The target is a lipoprotein with a Yx(FWY)xxD motif, from Pseudomonadota.

Target sequence: MRLQTLTCLSLLMMVAGSAVADSTNPPATLQFRETKLGKVLATRDQMTLYVFADDQPGRTMCYKDCLEHWEPYHAEANDQGFKHFSLLWRADETLQWAYKGQPLYTYKGDTRPGEVNGYKVDPKWSPARPLDPKKN

Starting minibinder sequence: SEEARRRLRRDARELRRLARRLKRAEGDDERVEELREQIRKTLAKLGITLDEGDDGRSEDAIAPSVNLSVPQLLRKLKSIMRYLERLLQ

The predicted pose of the binder on its target:
């Protein structure tokens, strides 16, 4: 008899889960995450995002062998640019997120949220840092 | 949002019109340059920056300085318009 009341509470938790569907949907809302290297930009799944020093605004130099270790942070089908976040149309016909004109990547050697192993691989790669609010 | 979808439809139609004009303007360098700028502005309204680098030579730093040819730009615009159509479904 008391187990029936707990079942009703579980159903309420399922209804609360639907509130996530009311998000504004820009998947452009990336997260900031504290790491041992300080605050960095991260994916929706909290994987560290990196920038490549050879990239230019609106241009990526990461193709072929580069892609063996680095994964472009791809936009979803309904993603649109938002504030400092824009979309780069890559030469391979995929969309990549860019922050302040810098294309964004994850490192394939990071296997858990919060890892920052990509900064140790090559000095041309660094974690993407949030925009300094004081300079806004 | 419905406002964002209306803007998307409008800018996608403009992009298609500019692509047709670009195809007709091939060989007219002055007209082509005007259309490149209009296309860039329309893509910017869509939040899209076009990678103007070589498809298979992205690690080659010397290649980045070259503008896309008219045929190359038209192929990318067709791909972008297909993406926009899927987005609008």
């Amino acid at each position: 008899m008391r187990l029936q009341t707990l079942t009703c509470l579980s159903l309420l938790m399922m209804v609360a889960g639907s509130a996530v569907a009311d998000s504004t949907n820009p998947p452009a809302t990336l997260q900031f995450r504290e790491t041992k290297l300080g605050k960095v930009l991260a994916t929706r799944d909290q994987m560290t995002l990196y920038v490549f020093a050879d990239d230019q605004p609106g241009r990526t130099m990461c193709y072929k062998d580069c892609l063996e270790h680095w994964e472009p942070y791809h936009a979803e089908a309904n993603d649109q640019g938002f504030k400092h976040f824009s979309l780069l149309w890559r030469a391979d016909e995929t969309l990549q997120w860019a922050y302040k004109g810098q294309p964004l990547y994850t490192y394939k050697g990071d296997t858990r949220p919060g890892e920052v192993n990509g900064y140790k691989v090559d000095p041309k790669w660094s974690p993407a840092r949030p925009l300094d609010p004081k300079k806004n | 949002s419905e406002e964002a979808r209306r803007r998307l439809r409008r800018d996608a139609r403009e992009l298609r019109r500019l692509a047709r004009r670009l195809k007709r303007a091939e060989g007219d360098d002055e007209r082509v340059e005007e259309l490149r700028e209009q296309i860039r502005k329309t893509l910017a309204k869509l939040g899209i920056t076009l990678d103007e680098g070589d498809d298979g030579r992205s690690e080659d730093a010397i290649a980045p300085s070259v503008n896309l040819s008219v045929p190359q730009l038209l192929r990318k615009l067709k791909s972008i318009m297909r993406y926009l159509e899927r987005l609008l479904q």

All structures and outcomes described here come from model predictions, and none has been measured in an experiment.

The first variant carries Glu52→Pro, in a binder loop where the glutamate has no steady contact with the target. The swap is predicted to be beneficial. The proline only grazes target Gly58 and Ala91, but the pose shifts. Binder Ile48 now rests on target Trp89, binder Asp54 meets target Tyr63, and binder Asp51 trades a hydrogen bond to target Tyr63 for one to Thr60. Contacts with target Arg90 and Ala91 from binder Asp51 and Asp55, respectively, are lost. Proline restricts the backbone, so it probably helps by shaping the loop. This variant becomes the baseline.

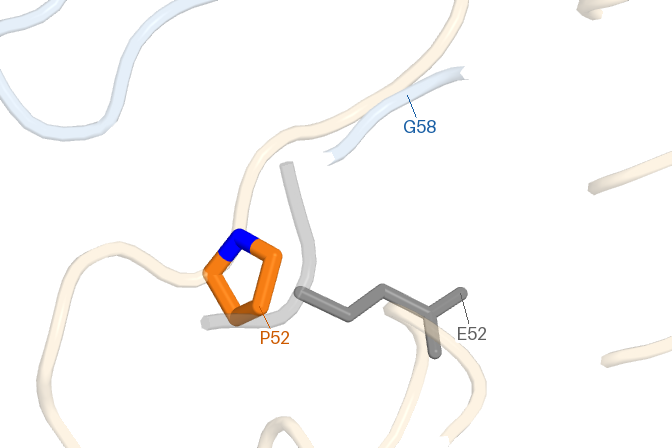
Glu52→Pro beside target Gly58, with the old side chain in gray, the new one in orange and the target in blue. Each close-up shows one of several predicted models, with close polar atoms joined by dashes; the text follows the consensus of the predictions, so the two can differ.

Tyr83→Arg replaces a tyrosine in the binder's third helix that lies against target Trp89 and Leu95 and hydrogen-bonds to the backbone of Asp79. The result is a large predicted loss, and the model cannot place the binder with confidence. A flexible, charged side chain is probably a poor substitute for a ring on this hydrophobic patch.

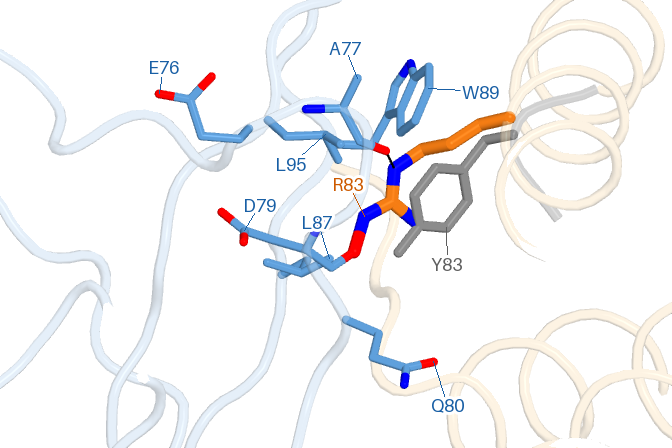
Tyr83→Arg near target Asp79, Trp89 and Leu95.

One helical turn further on, Leu87→Tyr alters a binder residue that sits against the target loop at Asn78 and Gln80. This variant is predicted to bind more weakly, and its placement is uncertain. The longer, rigid aromatic side chain may not fit the space that leucine occupies.

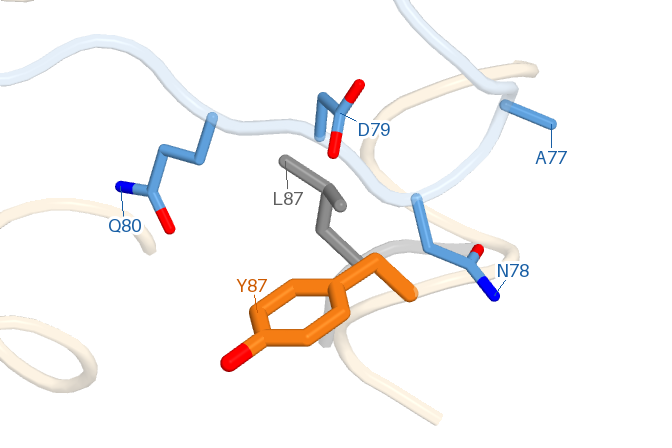
Leu87→Tyr laid onto the baseline pose, near target Asn78 and Gln80.

Asp54→Gln and Arg86→Lys are made together. In the baseline, the binder's loop aspartate contacts target Tyr63, while its helical arginine only brushes target Ala77. The pair is predicted to be deleterious and yields no reliable binding geometry. Removing a negative charge near target Lys64 could contribute, but the effects of the two swaps cannot be separated.

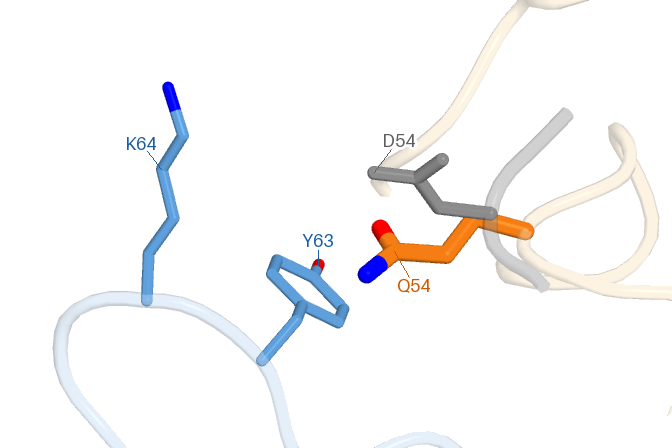
Asp54→Gln beside target Tyr63 and Lys64.

The next variant combines Thr49→Asp with Lys76→Ala. Binder Thr49 lies in a short strand whose backbone hydrogen-bonds to that of target Leu87 and Trp89, and binder Lys76, in the third helix, forms a salt bridge with target Glu93. The combination is predicted to be highly damaging, with no dependable pose. Aspartate favors strands less than threonine does, and alanine cannot form the salt bridge, so either swap could be responsible.

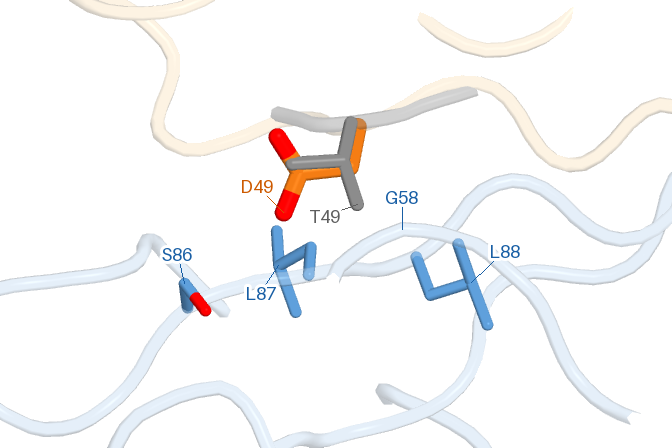
Thr49→Asp alongside target Gly58, Ser86, Leu87 and Leu88.

Gly53→Ala is paired with Leu87→Val. The binder's loop glycine is in marginal contact with target Ala91, and the leucine rests on target Asn78 and Gln80. This variant is a much poorer predicted binder, and the model does not settle on a complex. Valine is shorter than leucine and less suited to a helix, while alanine may forbid a loop shape that glycine allows. Neither explanation is tested separately.

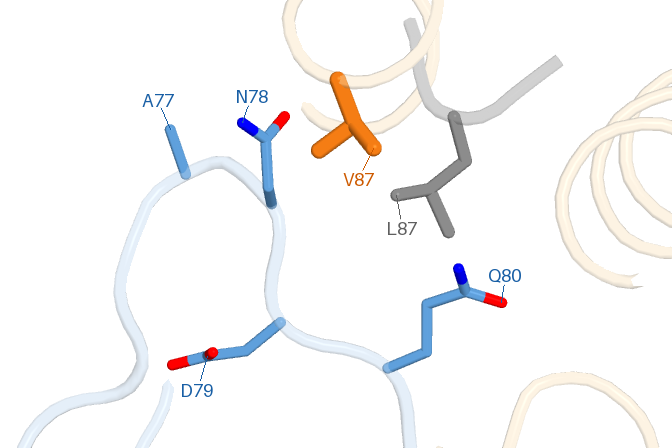
Leu87→Val near the target loop from Ala77 to Gln80.

Thr49→Ile and Tyr83→Phe together alter the binder strand that pairs with target Leu87 and Trp89 and the ring that contacts target Asp79, Trp89 and Leu95. A large loss is predicted, leaving the binder's position in doubt. Both swaps remove a hydroxyl group. Phenylalanine cannot make the tyrosine's hydrogen bond to the target Asp79 backbone, although the bulkier isoleucine may also be at fault.

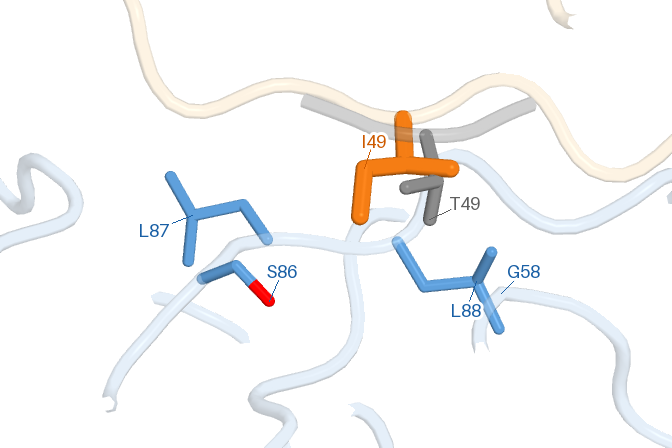
Thr49→Ile beside target Gly58 and the strand from Ser86 to Leu88.

Leu50→Ala shortens a side chain in the binder's strand that leans on target Trp89. On its own, this swap is predicted to be strongly deleterious, and no trustworthy pose emerges. A methyl group covers far less of the tryptophan than leucine does, which suggests that hydrophobic bulk is needed here.

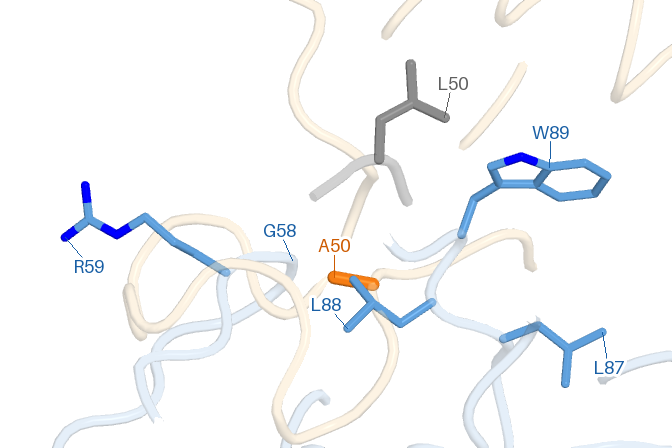
Leu50→Ala laid onto the baseline pose, near target Leu87, Leu88 and Trp89.

Asp51→Asn changes the binder residue just past that strand. The aspartate contacts target Arg59 and Leu88, hydrogen-bonds to both the side chain and backbone of Thr60, and pairs its own backbone with that of Trp89. The variant is predicted to bind far more weakly and cannot be positioned reliably. Since asparagine is nearly the same size, the likely cause is the loss of the carboxylate, a strong hydrogen-bond acceptor whose charge also suits the nearby target Arg59 and Arg90.

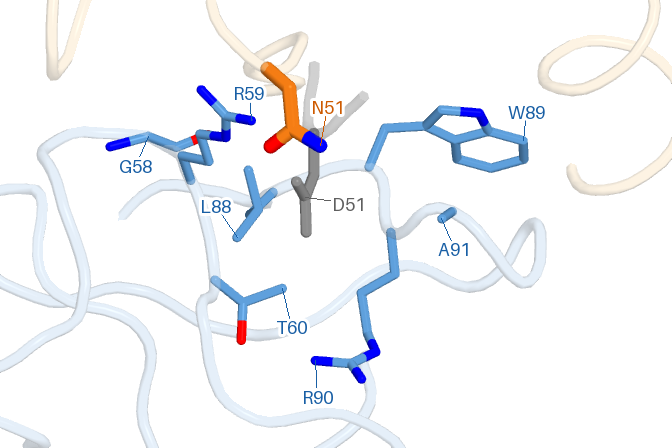
Asp51→Asn among target Arg59, Thr60, Leu88, Trp89 and Arg90.

Pro52→Val revisits the binder loop position that lightly touches target Gly58 and Ala91. The outcome is a predicted loss. Valine packs against target Arg59, and binder Asp51 regains its starting contacts with target Tyr63 and Arg90. However, binder Ile48 leaves target Trp89 and binder Asp54 leaves target Tyr63. This partial return to the starting arrangement supports the inference that proline sets the loop's shape in a way that neither glutamate nor valine does.

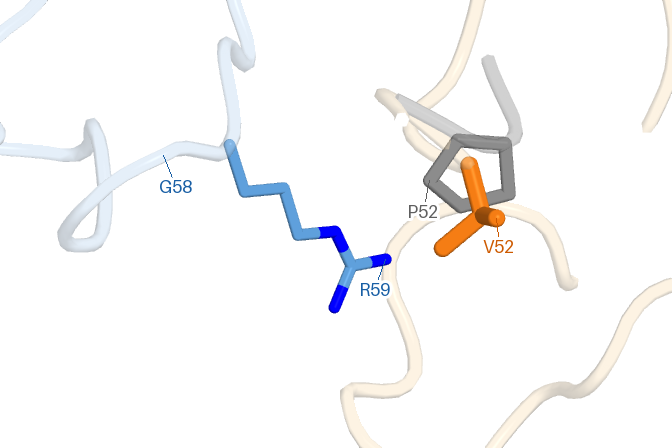
Pro52→Val beside target Gly58 and Arg59.

Gly47→Lys and Asp54→Glu change the loops on either side of the binder's strand. The glycine makes a backbone hydrogen bond with target Leu87, and the aspartate contacts target Tyr63. Together they give a large predicted gain. Lys47 keeps the backbone bond, lies along target Gly81, Phe82, Lys83 and Ser86, and hydrogen-bonds to the Lys83 backbone. Glu54 stays on target Tyr63 and adds a salt bridge with target Lys64, while binder Lys76 gains a hydrogen bond to the target Ala91 backbone. Both longer side chains appear to extend the interface, though their individual shares are unknown. Both swaps enter the baseline.

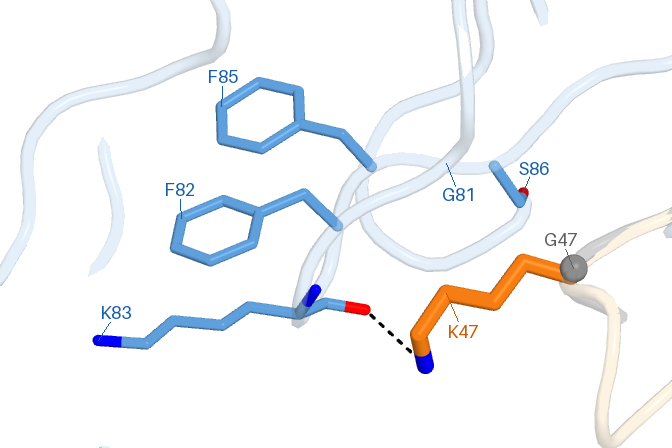
Gly47→Lys beside target Gly81, Phe82, Lys83 and Ser86.

Lys76→Arg replaces the binder lysine that now rests on target Glu93, forms a salt bridge with it and hydrogen-bonds to the backbone of Arg90 and Ala91. The swap is predicted to be advantageous. Arginine retains the salt bridge and bonds to the backbone of target Trp89 and Arg90, and binder Pro52 settles against target Arg59. The broad guanidinium group is probably better able to engage a carboxylate and backbone carbonyls at once. Arg76 is carried forward.

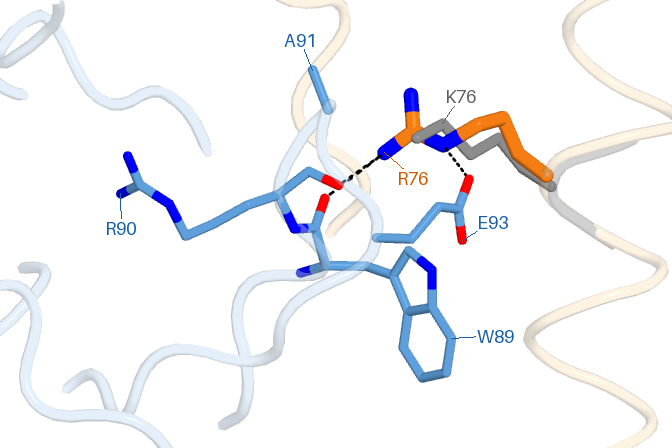
Lys76→Arg near target Trp89, Arg90, Ala91 and Glu93.

Val66→Ile adds a carbon to a binder loop residue that has only glancing contact with target Arg59. It is predicted to be neutral. The isoleucine makes no lasting contact with the target, so the extra bulk probably has nothing to fill, and the baseline keeps its valine.

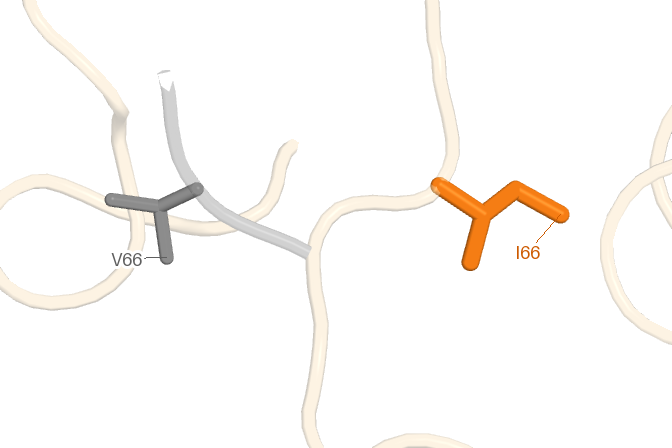
Val66→Ile with the baseline binder laid onto the new pose, and no target residue close enough to be drawn.

Pro64→Phe is combined with Tyr83→Phe. The binder's loop proline just reaches target Arg59, while the tyrosine lies on target Trp89 and hydrogen-bonds to the Asp79 backbone. This variant is a far poorer predicted binder, with an unresolved pose. Both variants containing Phe83 thus fare badly, which points toward a role for the tyrosine hydroxyl. Phe83 is never tested alone, however, and replacing the proline could itself disturb the loop.

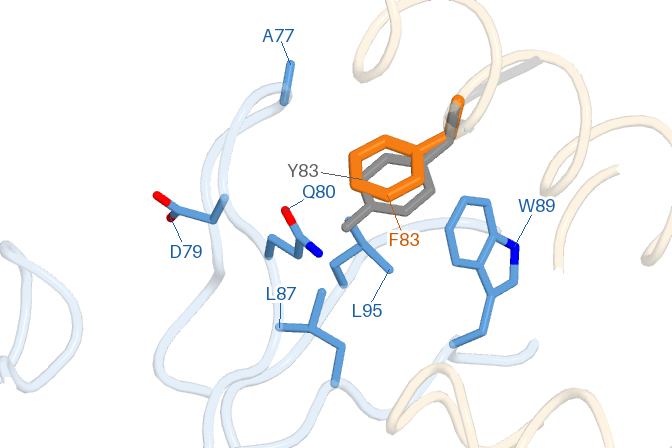
Tyr83→Phe laid onto the baseline pose, near target Asp79, Trp89 and Leu95.

Leu87→Met exchanges the binder leucine at target Asn78 and Gln80 for an unbranched side chain of similar size. The swap is predicted to be severely damaging. Methionine touches the same residues and binder Asp51 gains a hydrogen bond to target Tyr63, but binder Ile48 loses target Trp89 and binder Glu54 loses target Tyr63. The local contacts do not explain so large an effect. Given the tyrosine and valine variants, leucine's particular shape may help seat the binder.

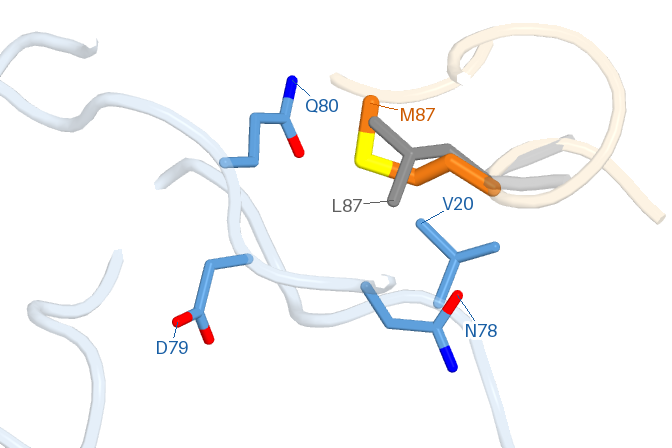
Leu87→Met with the baseline binder laid onto the new pose, near target Asn78, Asp79 and Gln80.

Val66→Glu places a negative charge at the binder loop position that skims target Arg59. The swap is predicted to be tolerated, with essentially no change. Glutamate forms no steady contact with the target, although binder Arg57 comes to rest on target Arg59. As with isoleucine, the position seems too peripheral to matter, and the baseline is unchanged.

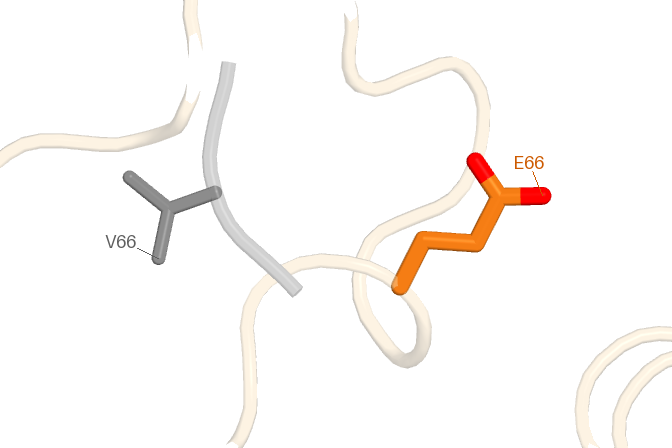
Val66→Glu with the baseline binder laid onto the new pose, and no target residue close enough to be drawn.

The best design overall carries Gly47→Lys, Glu52→Pro, Asp54→Glu and Lys76→Arg. It is predicted to bind far more tightly than the starting minibinder, and its interface is modelled with confidence.

Final sequence: SEEARRRLRRDARELRRLARRLKRAEGDDERVEELREQIRKTLAKLKITLDPGEDGRSEDAIAPSVNLSVPQLLRRLKSIMRYLERLLQ

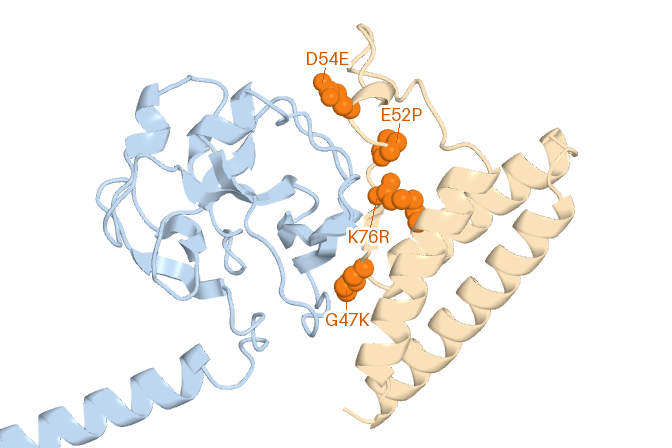
The final complex, with the target in pale blue, the binder in pale orange and the side chains that differ from the start as orange spheres.

The predictions favor a binder that pairs a short strand with the target's backbone at Leu87 and Trp89, through binder residues 47, 49 and 51, and surrounds the Trp89 side chain with Ile48, Leu50, Ser79, Ile80 and Tyr83. Within the binder, they favor a full-sized hydrophobic residue at 50, a carboxylate at 51 and a loop-constraining proline at 52. The third helix does best with arginine at 76 to meet target Glu93, tyrosine at 83 to reach the target Asp79 backbone, and leucine at 87 against target Asn78 and Gln80. At the edges, binder Lys47 along target Gly81 to Ser86 and binder Glu54 beside target Tyr63 and Lys64 are favored as a pair.

The predictions argue against shrinking binder Leu50, neutralizing Asp51, putting arginine at 83 or replacing Leu87, even with methionine. Swaps at binder Thr49 and the removal of the Tyr83 hydroxyl also look unfavorable, though that evidence comes only from paired swaps. Binder position 66 accepts either a hydrophobic or an acidic side chain with no predicted gain.